# Stepwise changes to a nanobody against a phospholipase A2-like protein

The target was a phospholipase A2-like protein from Actinomycetes.

Target sequence: MVASLALLVGAGVGQAAINAPAVTDDYLFSKSLAQFASIRTQRPYSTQLDWSSDGCSWSPDNPFGFKFLPACHRHDFGYRNYKRQGRFNETTRLRIDNNFKSDMYHQCAGNWSCNRTADAYYQAVRQFGAS

Starting nanobody, numbered sequentially along the chain: QVQLVETGGGLVQAGGSLRLSCAASGNTPDPYLTGWFRQAPGKQRELVAAILKDDGTGYADSVKGRFTISRDNTKGSVYLQMNSLKPEDTAVYYCAAIIVTYEGTVEEYWGRGTQVTVSS

The predicted pose of the binder on its target:
């Protein structure tokens, strides 16, 4: 007799409950940017985590050809999930913004001009990102 | 509405000098970063020099000691002084800028380029 446990598929509409703050922090601060980008294609726990993004918002996604879009995706993930979780304040915003700068520098692979462009994006989120 | 316009290109003999100028048309905030890029035929565009809003500067290794980027804060113009020119400096030179608007967006602008040709 083949196991028919799949017959209960329609009854289980929701996802397994997660510790959303802990998973958010793992994805933000423990995963590499490449690992995050891969996880993001699957959008796990989509009813409990906010995967939405407008890229680099009103800024170019890949300025001068530097590949910043994945960093912008992770920055949006941090902001939106911290807001959803009631954890968004100036201390946590600074931590997320510093992680954003680090992600962009990683994408730059030591290129000086890329790092300086990342500094401009960082300054923008520091001055205008608090809402 | 920002238009970057490069001037100062031309033909020069090896060992000579040129000064490129980049000016923005319109009423714009000062850029966070202005850079000079160049592209030789069949090659990828490369950044050769950049100047930040705080006057910090950086250069590609291939031009260090020969090229100097500067800004006239009164006019907002950015210059590239190119000394000891070599035939391998032959390229179209583009001015580009990163601007942060009052609305908190980052905007990227490019000029149309100016030809620099260094004969041997």
């Amino acid at each position: 007799m083949v196991a028919s446990l799949a017959l209960l598929v329609g009854a289980g509409v929701g996802q397994a409950a997660i510790n959303a703050p802990a998973v958010t922090d793992d994805y933000l601060f423990s995963k590499s940017l490449a690992q995050f980008a891969s996880i993001r294609t699957q959008r796990p726990y989509s009813t409990q985590l906010d995967w939405s993004s407008d890229g680099c918002s009103w800024s170019p996604d890949n300025p001068f050809g530097f590949k910043f879009l994945p960093a912008c995706h992770r920055h949006d993930f941090g902001y939106r999930n911290y807001k959803r979780q009631g954890r968004f304040n100036e201390t946590t915003r600074l931590r997320i913004d510093n992680n954003f700068k680090s992600d962009m520098y990683h994408q730059c692979a030591g290129n000086w001009s890329c790092n300086r462009t990342a500094d401009a994006y960082y300054q923008a989120v520091r001055q205008f990102g608090a809402s | 509405q920002v238009q970057l316009v490069e001037t100062g290109g031309g033909l020069v003999q090896a060992g000579g000098s040129l000064r490129l100028s980049c000016a923005a048309s319109g009423n714009t905030p000062d850029p966070y970063l202005t850079g000079w890029f160049r592209q030789a035929p069949g090659k990828q565009r490369e950044l050769v020099a950049a100047i930040l809003k705080d006057d910090g500067t950086g250069y590609a290794d291939s031009v260090k000691g020969r090229f100097t980027i500067s800004r006239d804060n009164t006019k907002g113009s950015v210059y590239l002084q190119m000394n000891s020119l070599k035939p391998e400096d032959t390229a179209v030179y583009y001015c580009a800028a990163i601007i942060v608007t009052y609305e908190g967006t980052v905007e990227e602008y490019w000029g149309r380029g100016t030809q620099v040709t260094v004969s041997s």

All structures and binding effects here were computed, and only experiments could confirm them.

## Step 1

The first swap changed binder leucine 52 to tryptophan in CDR2, where the leucine had rested against target Arg116. As a result, predicted affinity was neither gained nor lost.

The indole kept that contact and reached target Trp112, but the added surface apparently brought no net benefit. The starting design remained the incumbent.

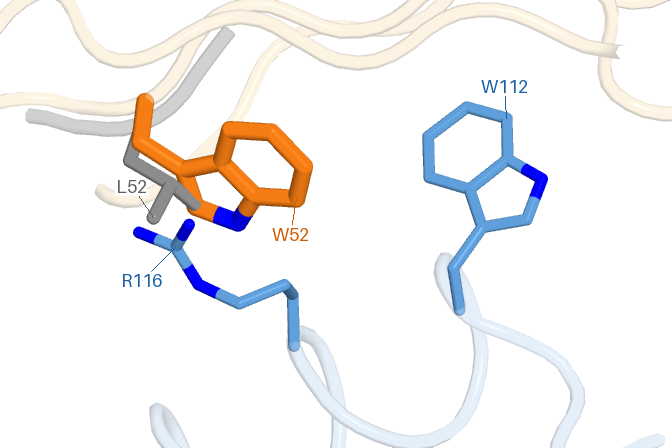
Leucine 52 to tryptophan, with the old side chain gray, the new one orange, and target Trp112 and Arg116 blue. Each close-up shows one of several predicted models, with close polar atoms joined by dashes; the text follows the consensus of the predictions, so the two can differ.

## Step 2

This step paired binder threonine 57 to serine in CDR2 with isoleucine 98 to valine in CDR3. The threonine had grazed target Trp112, while the isoleucine lay against target Phe64 and Thr117. In this variant, the binder's modelled hold was weaker.

No reliable bound arrangement emerged. Each swap removed a methyl group, which may have loosened the fit, but their effects could not be separated. Neither was kept.

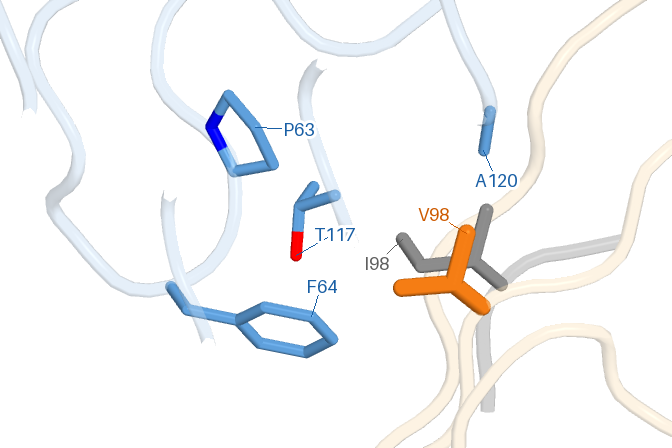
Isoleucine 98 to valine, with target Pro63, Phe64, Thr117 and Ala120.

## Step 3

Binder isoleucine 98 to arginine altered the same CDR3 contact with target Phe64 and Thr117. The swap rendered the binder less sticky in the prediction.

The variant could not be placed with confidence. A long, charged side chain probably suited the nonpolar surroundings of target Phe64 poorly, and isoleucine stayed.

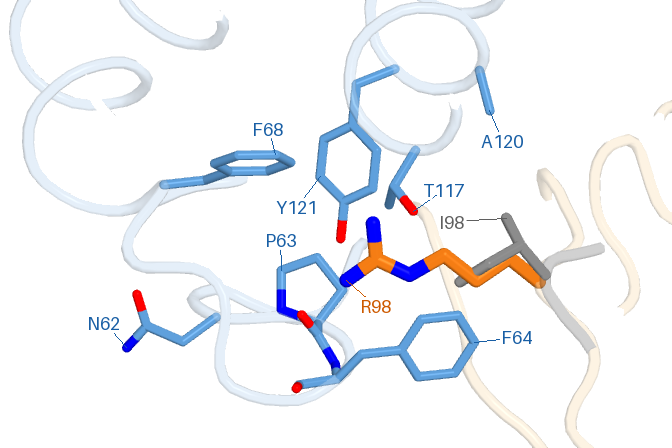
Isoleucine 98 to arginine, laid onto the incumbent's pose near target Phe64, Phe68, Thr117 and Tyr121.

## Step 4

Two binder CDR3 swaps came together: glutamate 107 to tyrosine and glutamate 108 to tryptophan. Glu107 had brushed target Pro60, while Glu108 sat against target Pro63 and Phe64 and hydrogen-bonded to the latter's backbone. The pair left computed binding about unchanged.

The tyrosine only skimmed target Ser59. The tryptophan hydrogen-bonded to target Asn62 and pressed against it, Pro63 and Thr117. However, target Phe64 lost its contacts with binder position 108, Phe37, Ala96 and Trp110, so gains and losses may have cancelled. The incumbent stood.

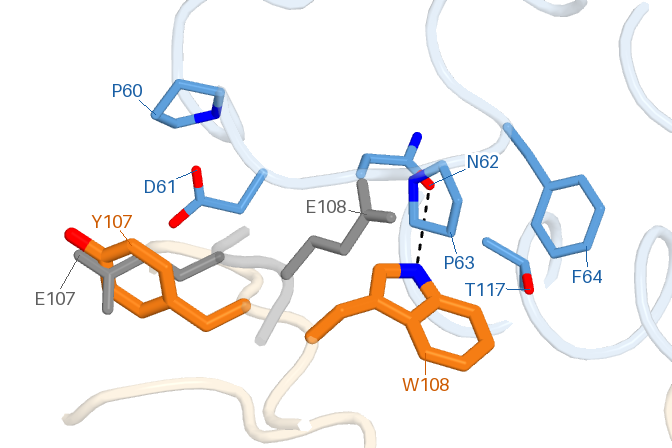
Glutamate 107 to tyrosine and glutamate 108 to tryptophan, with target Pro60 through Phe64 and Thr117.

## Step 5

Binder glycine 58 to isoleucine added a side chain where CDR2 had only just reached target Trp112. The prediction suggested a less potent binder than the incumbent.

There was no dependable pose to inspect. A bulky side chain branching close to the backbone may have been hard to accommodate. Glycine was retained.

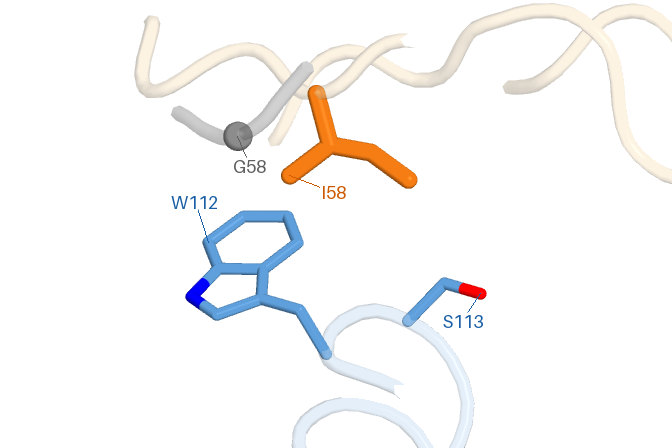
Glycine 58 to isoleucine, with target Trp112 and Ser113.

## Step 6

Here binder leucine 33 to glycine in CDR1 was examined with glycine 58 to serine in CDR2. The leucine had leaned on target Arg116, and the glycine had grazed target Trp112. Predicted binding was diminished.

The bound geometry was uncertain. Removing the leucine could have cost packing and made CDR1 more flexible, although the serine may also have contributed. Both swaps were dropped.

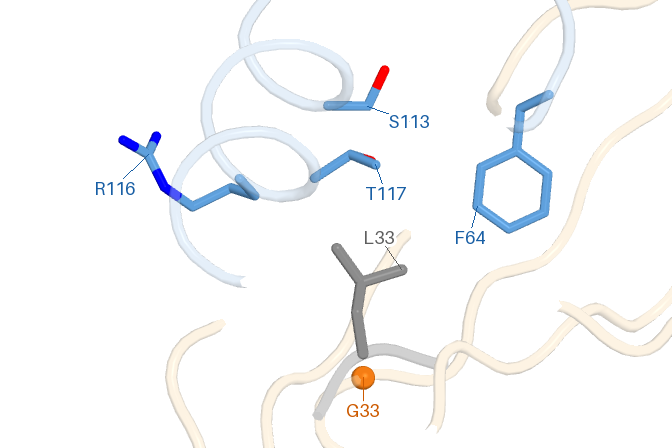
Leucine 33 to glycine, with target Phe64, Ser113, Arg116 and Thr117.

## Step 7

Binder tyrosine 32 to leucine in CDR1 accompanied leucine 52 to aspartate in CDR2. Tyr32 had covered target Ala120 and Gln123, and Leu52 had met target Arg116. With these swaps, predicted affinity was gained.

Both new residues contacted target Arg116, and the aspartate formed a salt bridge with it while also touching target Trp112. Binder Leu33 picked up target Trp112 and Ser113. Against this, binder Lys53 came near the like-charged Arg116, and binder Leu47 and Val106 lost packing with target Ser113 and Ser59, respectively.

Charge pairing plausibly helped, but neither swap was tested alone. The double variant became the incumbent.

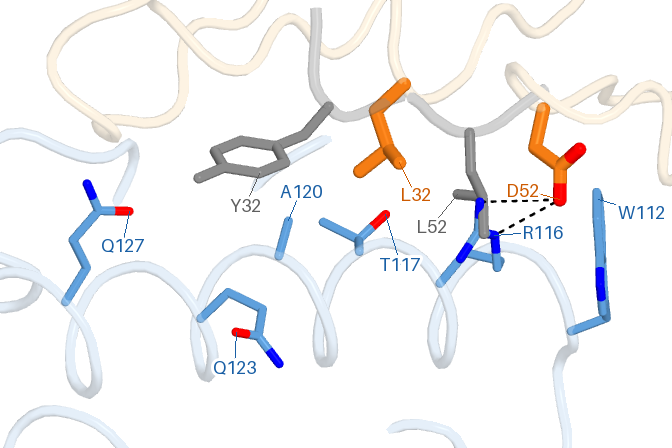
Tyrosine 32 to leucine and leucine 52 to aspartate, with target Trp112, Arg116, Ala120 and Gln123.

## Step 8

Binder threonine 105 to isoleucine replaced a CDR3 residue in faint contact with target Trp58 and Ser59. In this variant, the expected hold on the target was essentially unchanged.

The isoleucine settled against target Trp58, a reasonable hydrophobic pairing that seemed to add little. Threonine stayed.

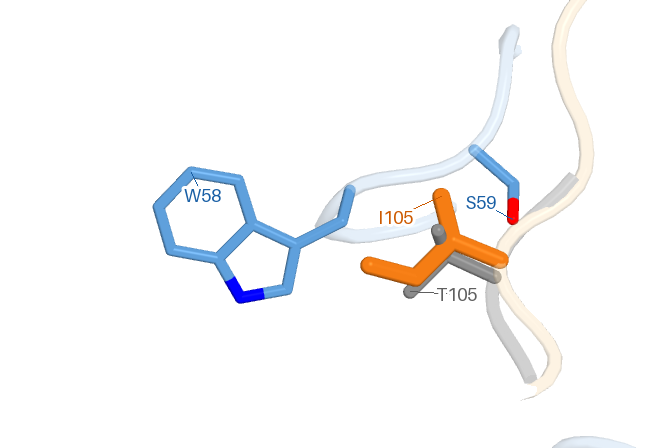
Threonine 105 to isoleucine, with target Trp58 and Ser59.

## Step 9

Next came binder glycine 35 to arginine, at a CDR1 position that had lightly touched target Phe64. The swap rendered the modelled binder far less sticky.

No trustworthy pose was found. Glycine probably left room for the target's phenyl ring, which arginine would crowd while burying a charge. The swap was discarded.

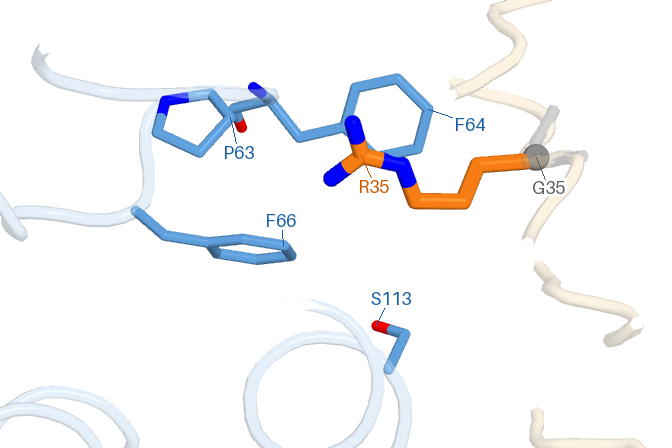
Glycine 35 to arginine, laid onto the incumbent's pose near target Pro63, Phe64, Phe66 and Ser113.

## Step 10

Binder aspartate 55 to glycine in CDR2 was combined with threonine 105 to isoleucine in CDR3. The aspartate had no consistent target partner, and the threonine had skimmed target Trp58 and Ser59. Together the swaps left predicted binding about where it was.

The glycine found no steady partner either, and the isoleucine again met target Trp58. Read alongside step 8, this suggested that the aspartate contributed little. Neither swap was carried forward.

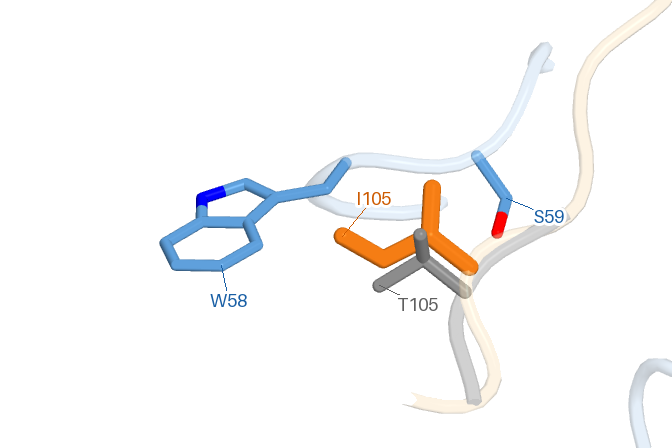
Threonine 105 to isoleucine, beside target Trp58 and Ser59.

## Step 11

This step joined binder aspartate 30 to serine in CDR1 with glycine 58 to asparagine in CDR2. The aspartate had made no lasting target contact, and the glycine had brushed target Trp112. The pair was predicted to make the binder more potent than the incumbent.

The serine also lacked a steady contact, and the asparagine only grazed target Asn111, Trp112 and Ser113. Farther away, binder Thr105 reached target Phe128, while binder Val106 regained packing with target Ser59 and made a backbone-to-backbone hydrogen bond with target Trp58.

The local contacts did not explain the gain or single out either swap, though the binder may have shifted as a whole. Both were carried forward.

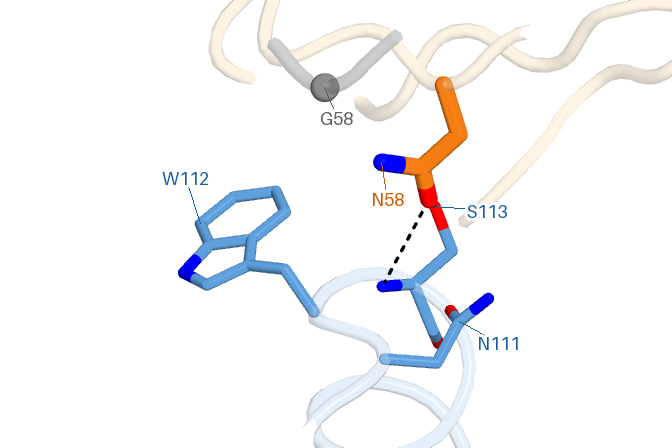
Glycine 58 to asparagine, with target Asn111, Trp112 and Ser113.

## Step 12

Here binder leucine 32 to phenylalanine was examined. By then, this CDR1 leucine made only glancing contact with target Arg116, Thr117 and Ala120. Computed binding was enhanced by the swap.

The ring lay across target Asp119, Ala120 and Gln123, probably covering the helix better than leucine had. Binder Leu33 and Asp52 regained target Arg116, and binder Val100 replaced Val106 against target Ala120. The previous step's contact with target Phe128 and hydrogen bond to target Trp58 disappeared. This variant became the incumbent.

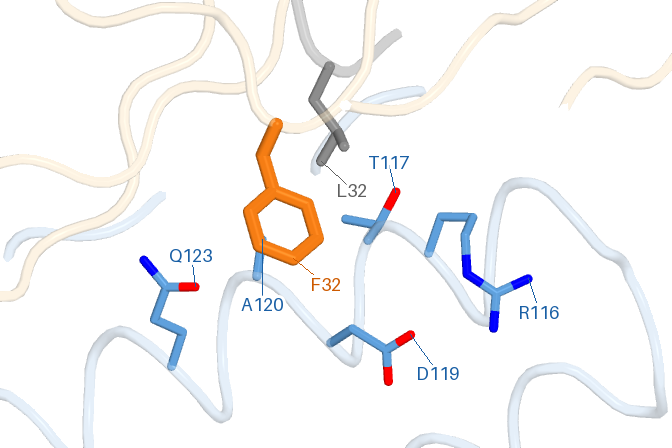
Leucine 32 to phenylalanine, with target Arg116, Asp119, Ala120 and Gln123.

## Step 13

Binder alanine 96 to isoleucine and isoleucine 98 to valine changed two CDR3 residues that had both rested on target Phe64. As a result, some predicted affinity was lost.

Both replacements still met Phe64, and the valine also reached target Thr117. Binder Leu33 lost Phe64, and binder Val106 exchanged target Pro60 for Ala120. Redistributing bulk around the ring may have spoiled a close fit, though neither swap could be blamed alone. The incumbent stood.

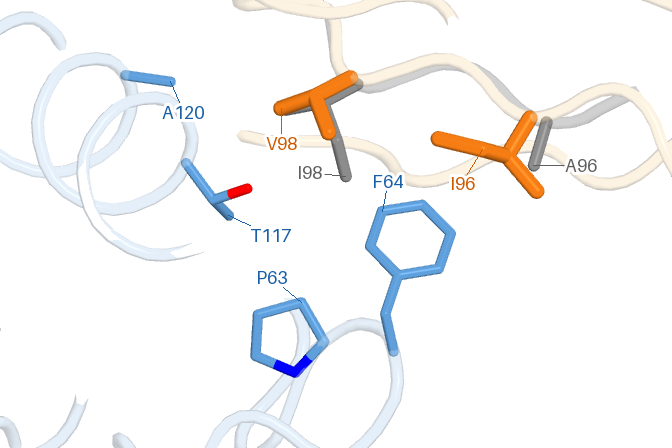
Alanine 96 to isoleucine and isoleucine 98 to valine, with target Pro63, Phe64, Thr117 and Ala120.

## Step 14

Binder valine 106 to tyrosine enlarged a CDR3 residue that had nestled among target Ser59, Pro60 and Tyr121, with a backbone hydrogen bond to Ser59. The swap greatly weakened predicted binding.

The tyrosine touched target Ser59 and Ala120, leaving Pro60 and Tyr121, and its backbone bonded to that of target Trp58 instead. Binder Phe32 moved from target Asp119 and Gln123 to Arg116, and binder Leu33 lost target Trp112. The larger ring probably displaced the binder, and salt bridges from binder Asp52 and Asp54 to target Arg116 did not compensate. Valine stayed.

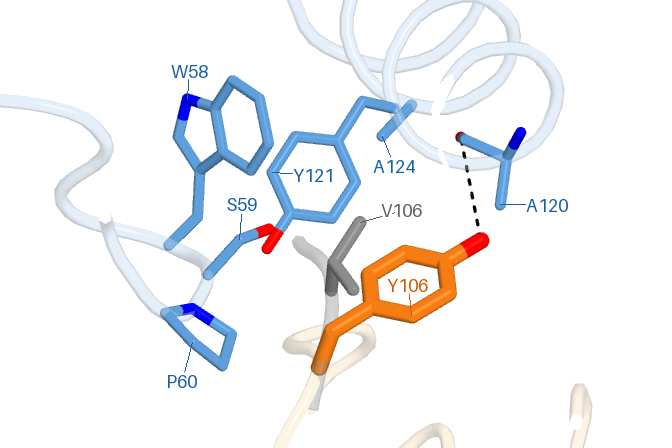
Valine 106 to tyrosine, with target Trp58, Ser59, Pro60, Ala120 and Tyr121.

## Step 15

Binder valine 106 to tryptophan changed the same contact with target Ser59, Pro60 and Tyr121. The prediction pointed to a far less potent binder than the incumbent.

The tryptophan met target Ser59, Ala120 and Tyr121 but lost Pro60, and its backbone hydrogen bond went to target Trp58. Binder Phe32 again lost target Asp119 and Gln123, while binder Leu33 lost target Arg116. The site appeared too tight for either aromatic residue, and the swap was dropped.

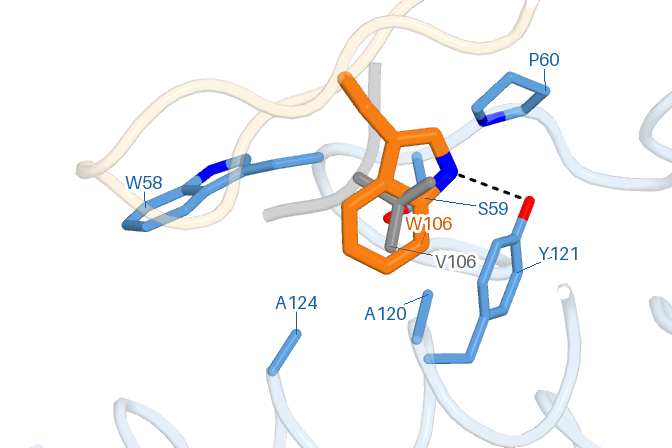
Valine 106 to tryptophan, with target Trp58, Ser59, Pro60, Ala120 and Tyr121.

## The final design

The best design came from step 12 and was predicted to bind far better than the start. Its net swaps were aspartate 30 to serine, tyrosine 32 to phenylalanine, leucine 52 to aspartate and glycine 58 to asparagine. Its interface was modelled with confidence.

Final sequence: QVQLVETGGGLVQAGGSLRLSCAASGNTPSPFLTGWFRQAPGKQRELVAAIDKDDGTNYADSVKGRFTISRDNTKGSVYLQMNSLKPEDTAVYYCAAIIVTYEGTVEEYWGRGTQVTVSS

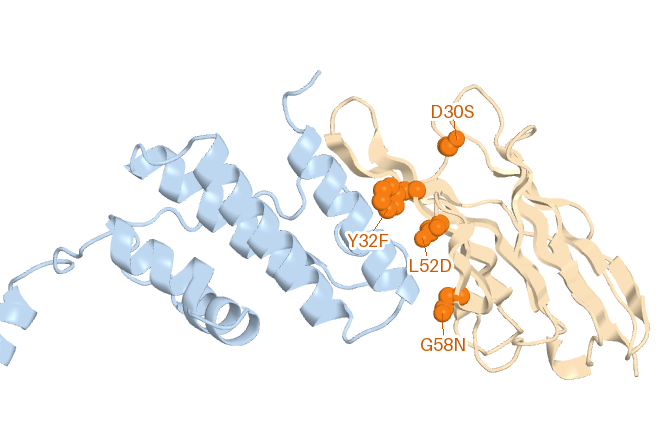
The final complex, with the target pale blue, the binder pale orange and the side chains that differ from the start as orange spheres.

## What the predictions favored

Around target Phe64, the predictions favored keeping a largely hydrophobic cradle of binder Leu33, Phe37, Ala96, Ile98 and Trp110, with Gly35 apparently leaving room and Glu108 bonding to the target backbone. Between target Pro60 and Tyr121, they favored a compact valine at binder position 106.

Along the target helix, phenylalanine was preferred to leucine at binder position 32, and binder Val100 added nonpolar contact with target Ala120, Gln123 and Ala124. Small polar residues, binder Asp52 and Asn58, ended up against target Trp112, though each arrived with another swap. Asp52 also touched target Arg116, but their salt bridge was absent from the final model.

The clearest things to avoid were arginine at binder position 35 and large aromatics at 106, followed by arginine at 98 and isoleucine at 58. Pairs of swaps that shortened binder Leu33 or Ile98 were also disfavored, while extra hydrophobic bulk at 52 or 105 brought no predicted gain.